Student: The target is cell division protein ZapA, from unclassified Candidatus Dependentiae.

Target sequence: MKQEVEHYSVTICGEVYSLISDEGSGTVGELASHVDSLMKQVSNRMKSPDQKKAAVMVALMLAREVRLLEKTVLQNYQKSEYLIDLIDREISAL

Starting nanobody, numbered sequentially along the chain: QVQLVESGGGLVQAGGSLRLSCAASGSTSGIIMMGWYRQAPGKQRELVAAIMRLGYIEYADSVKGRFTLSRDNAKNTVYLQMNSLKPEDTAVYYCNVHSSGQYWGQGTQVTVSS

Predicted complex (target, then binder):
């Protein structure tokens, strides 16, 4: 079912942010909690806490995870095409 | 629905260059992958090059260093620059796009003569 675009408020590291999403409150809350957790992990390793630098570091961590997922997805696309092509060639041989 | 327009194929001598393009139109906001496959007669269709939404690019080992994939996001277009072409690069090249579904171009013939 499609979700309507709604307004949400989330708290990350004690700060409130307003955002718009069509993903529903459960998903928005899970995303905010995940980002909050990453922010705390990065901040705990900093000698001088800096939310801006911590946020940039979290963004880099997430970008790295997305890059790895993109590689995996592309590998899966290639496996699927290999199998489809193999099946098509077997049908043509009949 | 995504529509694909391919161009740039043809006949070229070994060592030459060609540039393929594939422009996507229609419902393009959901595109997560654009790229090229190729298939020579009697051979398995193989990935040549692909770019993912956030920038991961993969090339087939056989084309690394000779082919360059680039993307113009404003035009939803990918380009495959093919340099140092060899007779074994002869194939039908197909634009391939993944979004909510999978889409293929009609194919363009690339023929490399020795």

Tutor: Every structure and outcome here comes from a prediction, and real binding may differ.

Student: The first step is Q102->R in the binder's CDR3, where the glutamine only grazes the target's E81. Would you keep it or drop it?

Tutor: Keep it; predicted binding improves, making this the incumbent. R102 forms a salt bridge with the target's E81 and rests against I84, while the binder's H98 gains a hydrogen bond to E81. Arginine's reach and positive charge probably suit this acidic spot.

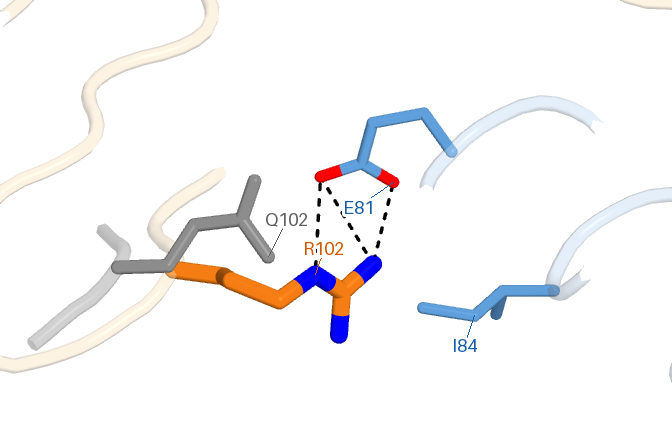
Q102->R beside the target's E81 and I84, with the old side chain gray, the new one orange and target residues blue. Dashes in these pictures mark polar contacts in a single prediction; the text goes by what most predictions agree on, which may be fewer bonds.

Student: That CDR3 histidine touches the target's Y77 as well as E81. Should I prioritize H98->S when choosing binders to make?

Tutor: No, deprioritize it; predicted binding falls sharply, and no reliable pose emerges. Serine is probably too short to replace histidine's contacts.

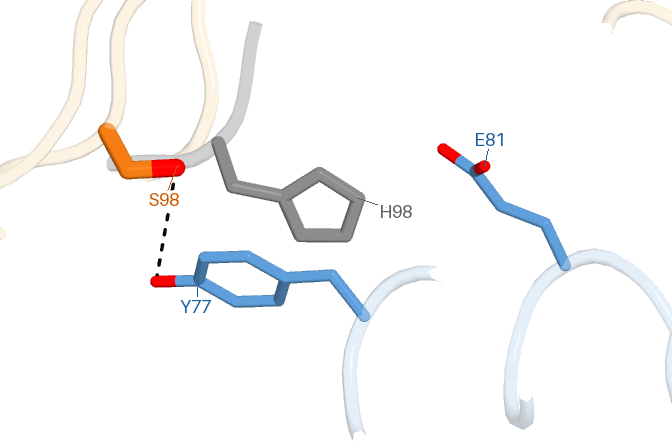
H98->S with the target's Y77 and E81.

Student: Next, H98->R comes with R53->T and L54->F in CDR2. The binder's R53 hardly meets the target's E70, while L54 touches V66 and E70 and makes a backbone hydrogen bond to E70. Does this variant bind more tightly than the incumbent?

Tutor: Yes, it is predicted to, and it becomes the incumbent. R98 stays against the target's Y77, hydrogen-bonds to S80 and forms a salt bridge with E81. T53 gains a backbone hydrogen bond to E70, and F54 keeps leucine's contacts. The added charge pairing may help, but the mutations arrive together, so none can take the credit.

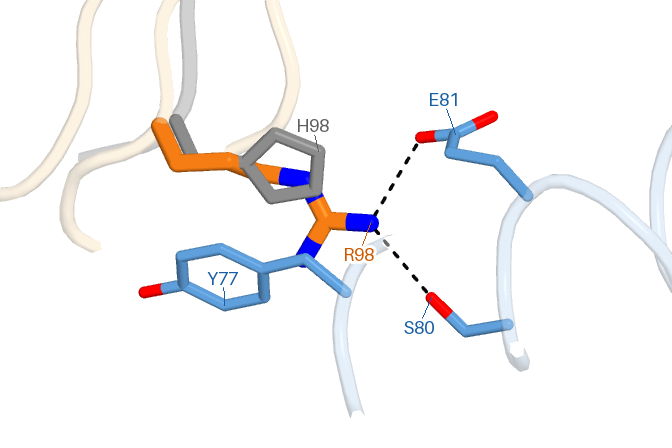
H98->R with the target's Y77, S80 and E81.

Student: The binder's F54 now lies against the target's V66 and E70. Would you keep F54->W or drop it?

Tutor: Either way; predicted binding hardly shifts, so the incumbent stays. Tryptophan makes the same contacts, and the binder's framework Q44 loses a hydrogen bond to the target's D85. The larger ring seems to find nothing more to grip.

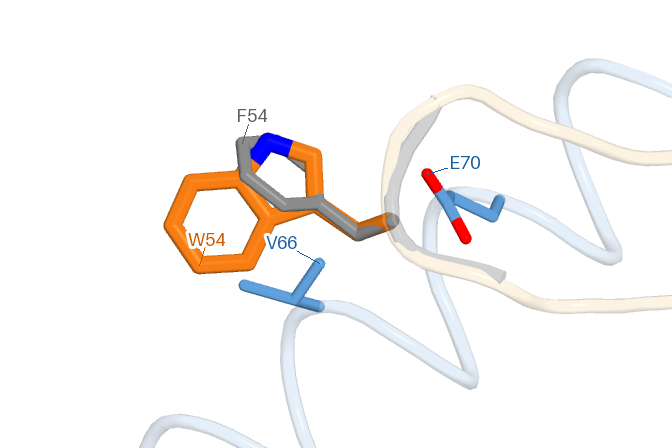
F54->W with the target's V66 and E70.

Student: Should I prioritize Y56->W, R98->M and R102->W together? In CDR2, Y56 touches the target's E70, K71 and L74, with a backbone hydrogen bond to E70. Both arginines pair with the target's E81.

Tutor: No; predicted binding drops steeply, with no dependable pose. Removing both positive charges beside E81 is a plausible cause, though the bulkier ring at 56 could contribute.

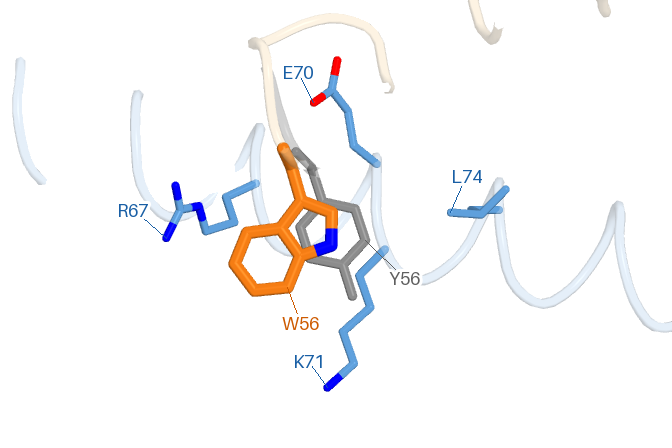
Y56->W, with the variant laid onto the earlier design's pose, near the target's R67, E70, K71 and L74.

Student: The binder's A50, in CDR2, sits against the target's L74. Does A50->L bind more tightly than the incumbent?

Tutor: No; modelled binding is much weaker. Leucine still touches L74, but the binder's R98 loses its hydrogen bond to the target's S80, and framework W104 loses contact with E81. Extra bulk in a snug spot may nudge the whole binder out of position.

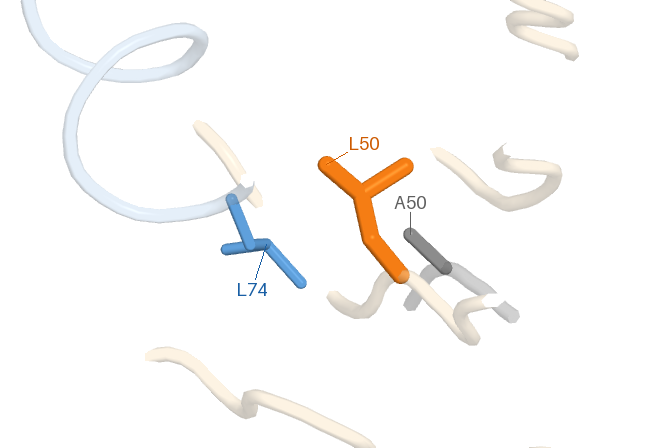
A50->L with the target's L74.

Student: Nearby in CDR2, M52 lies across the target's E70, V73 and L74. Keep M52->Y or drop it?

Tutor: Drop it; predicted binding suffers badly, and the binder has no convincing placement. Flexible methionine can probably mold to this largely hydrophobic patch as a rigid ring cannot.

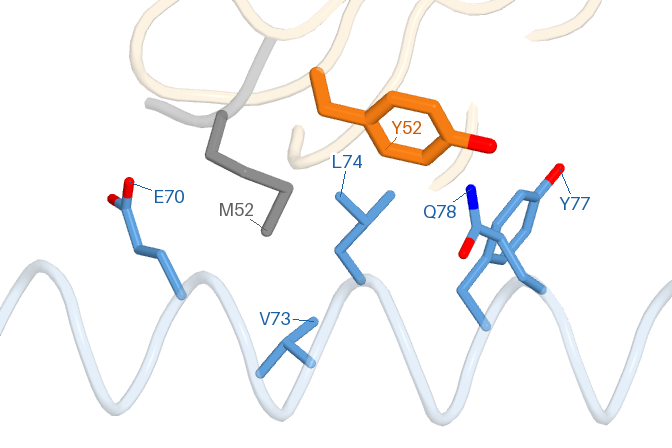
M52->Y with the target's E70, V73, L74, Y77 and Q78.

Student: Should I prioritize R98->S, replacing the arginine that meets the target's Y77, S80 and E81?

Tutor: No, deprioritize it; a large fall in binding is predicted. Serine keeps only the Y77 contact, and the binder's R102 shifts from the target's I84 toward Y77. This isolates position 98 and suggests that its bonds to S80 and E81 matter.

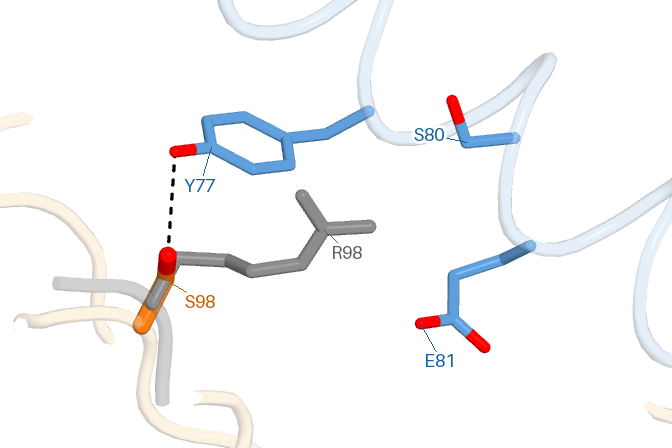
R98->S with the target's Y77, S80 and E81.

Student: And R98->L, replacing that same arginine? Does it bind more tightly than the incumbent?

Tutor: No; predicted binding is weaker, though the loss is smaller than with serine. Leucine touches the target's Y77, as the binder's R102 and N96 now do, N96 with a hydrogen bond. Its bulk probably preserves some packing, but it cannot bond to S80 or E81.

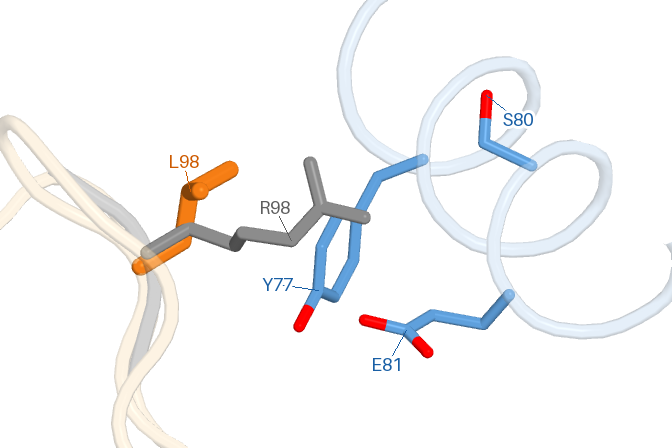
R98->L with the target's Y77, S80 and E81.

Student: The next step combines A50->S, F54->Y and Y56->P in CDR2. A50 touches the target's L74, F54 touches V66 and E70, and Y56 spans E70, K71 and L74. Keep or drop?

Tutor: Drop it; binding is expected to suffer greatly, and no trustworthy pose appears. Proline removes a ring's broad contact and restricts the backbone near the target's E70, but either of the other mutations could share the blame.

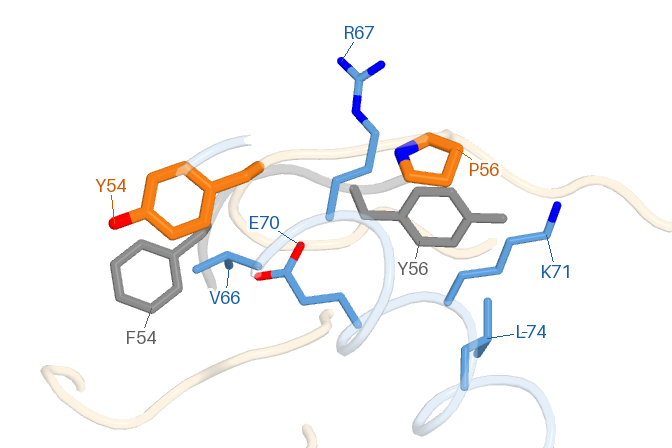
Y56->P and F54->Y with the target's V66, R67, E70, K71 and L74.

Student: The binder's R102 pairs with the target's E81 and touches I84. Should I prioritize R102->M?

Tutor: No; predicted binding falls a long way. Methionine touches E81 without a salt bridge and leaves I84, while the binder's R98 loses its hydrogen bond to S80. A long side chain apparently isn't enough without arginine's charged tip.

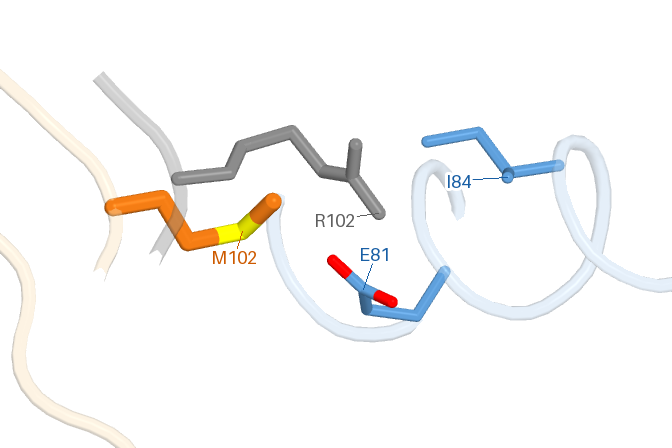
R102->M with the target's E81 and I84.

Student: Does Y56->R bind more tightly than the incumbent, whose tyrosine rests on the target's E70, K71 and L74?

Tutor: No; computed binding is far weaker. Arginine keeps E70 and K71 but loses L74, and the binder's framework K43 loses a backbone hydrogen bond to the target's R89. The new positive charge also sits close to the target's R67 and K71, so repulsion likely compounds the lost packing.

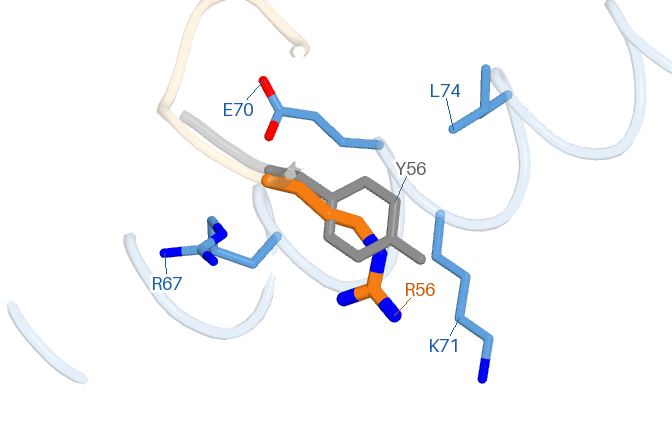
Y56->R with the target's R67, E70, K71 and L74.

Student: The binder's T53 makes a backbone hydrogen bond to the target's E70. Would you keep T53->Y or drop it?

Tutor: Either way; predicted binding is about the same, and the incumbent stays. Tyrosine keeps that bond and adds no contact, suggesting that this position works mainly through its backbone.

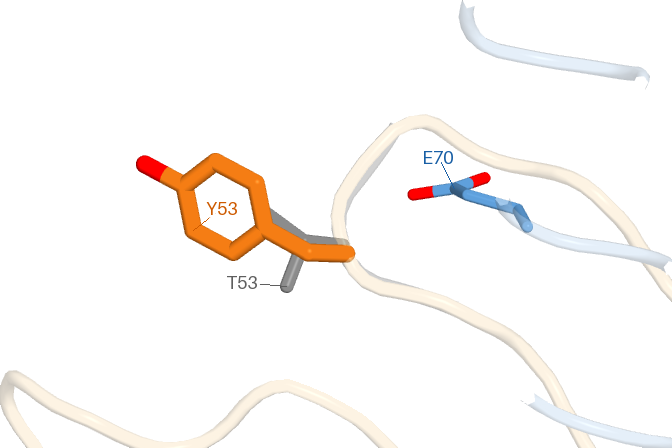
T53->Y with the target's E70.

Student: G55, also in CDR2, only brushes the target's E70. Should I prioritize G55->I?

Tutor: Yes, prioritize it; predicted binding rises, giving a new incumbent. I55 lies against the target's R67 and makes a backbone hydrogen bond to E70. The binder's F54 trades its packing on E70 for A63, and K43 loses its bond to R89. Isoleucine probably fills space that glycine leaves empty, against the hydrocarbon stem of R67.

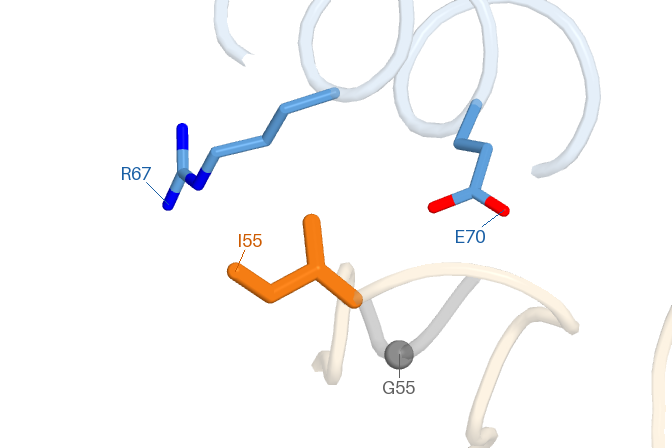
G55->I with the target's R67 and E70.

Student: Now take F54->Y, Y56->S and R98->H. F54 touches the target's A63 and V66, Y56 covers R67, E70, K71 and L74, and R98 meets Y77, S80 and E81. Does this bind more tightly than the incumbent?

Tutor: No; predicted binding is much weaker, with no credible pose. Serine gives up a broad ring and histidine is shorter and mostly neutral, so both loops may lose their hold. The individual effects can't be separated.

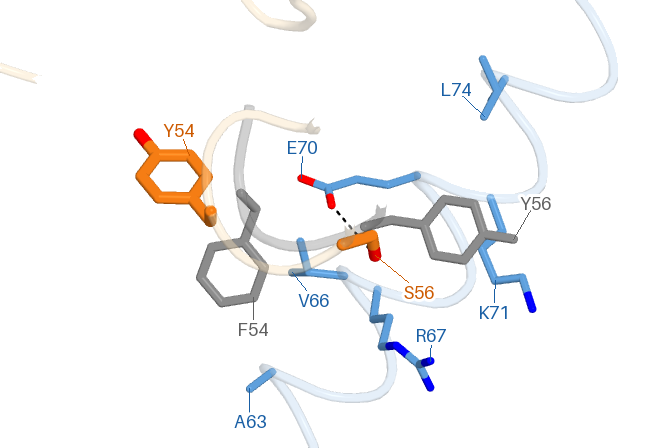
Y56->S and F54->Y with the target's A63, V66, R67, E70, K71 and L74.

Student: What about M52->H, Y56->W and R98->L? M52 and Y56 both touch the target's E70 and L74, and R98 pairs with E81. Keep or drop?

Tutor: Drop it; modelled binding suffers heavily, and the binder's placement is unresolved. R98->L is already unfavorable alone, and the new rings may fit poorly around the target's L74, though neither is tested by itself.

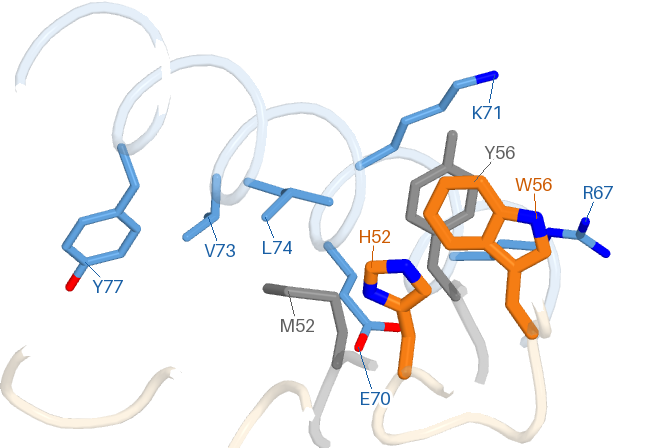
Y56->W and M52->H with the target's R67, E70, K71, V73, L74 and Y77.

Student: Should I prioritize F54->Y, I55->Y and R102->K? F54 touches the target's A63 and V66, I55 touches R67, and R102 meets E81 and I84.

Tutor: No, deprioritize it; predicted binding falls sharply. Y55 reaches the target's A63, V66 and R67, while Y54 moves from A63 to E70. K102 keeps the salt bridge but loses I84. The binder's I32 and Q44 gain contacts, but M33 leaves the target's L74 and R98 loses its bond to S80. With gains and losses so mixed, the contacts don't explain the size of the drop.

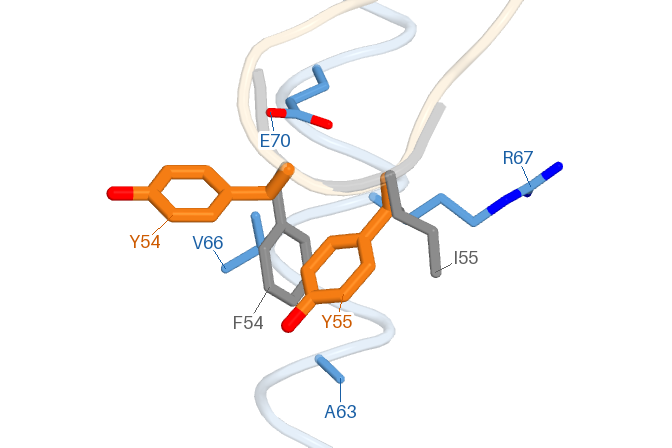
I55->Y and F54->Y with the target's A63, V66, R67 and E70.

Student: Which design comes out best?

Tutor: The one carrying R53->T, L54->F, G55->I, H98->R and Q102->R. It is predicted to bind far better than the starting nanobody, with moderate confidence in the interface.

Final sequence: QVQLVESGGGLVQAGGSLRLSCAASGSTSGIIMMGWYRQAPGKQRELVAAIMTFIYIEYADSVKGRFTLSRDNAKNTVYLQMNSLKPEDTAVYYCNVRSSGRYWGQGTQVTVSS

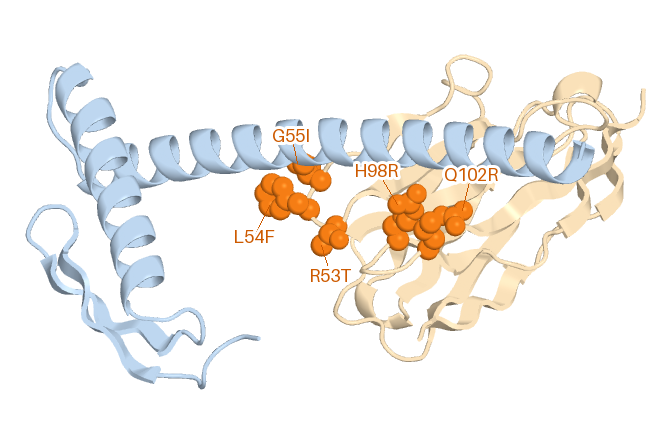
The final complex, with the target pale blue, the binder pale orange and side chains that differ from the start as orange spheres.

Student: So what does this target want from a binder?

Tutor: The predictions favor gripping its helical surface at two places. Around the target's Y77, S80, E81 and I84, they favor arginine at binder positions 98 and 102, combining reach, packing and salt bridges to E81.

From the target's A63 to L74, they favor a closely fitted CDR2: small alanine at 50, flexible methionine at 52, phenylalanine at 54, isoleucine at 55 and tyrosine at 56, with backbone hydrogen bonds from 53 through 56 to E70. Tyrosine at 53 or tryptophan at 54 seems tolerated without benefit. The binder's M33, Y37, L47, E58 and W104 also make contact, but their alternatives are untested.

The predictions argue against short or uncharged replacements for the two arginines, extra bulk at 50, a rigid ring at 52, and positive charge at 56, beside the target's R67 and K71.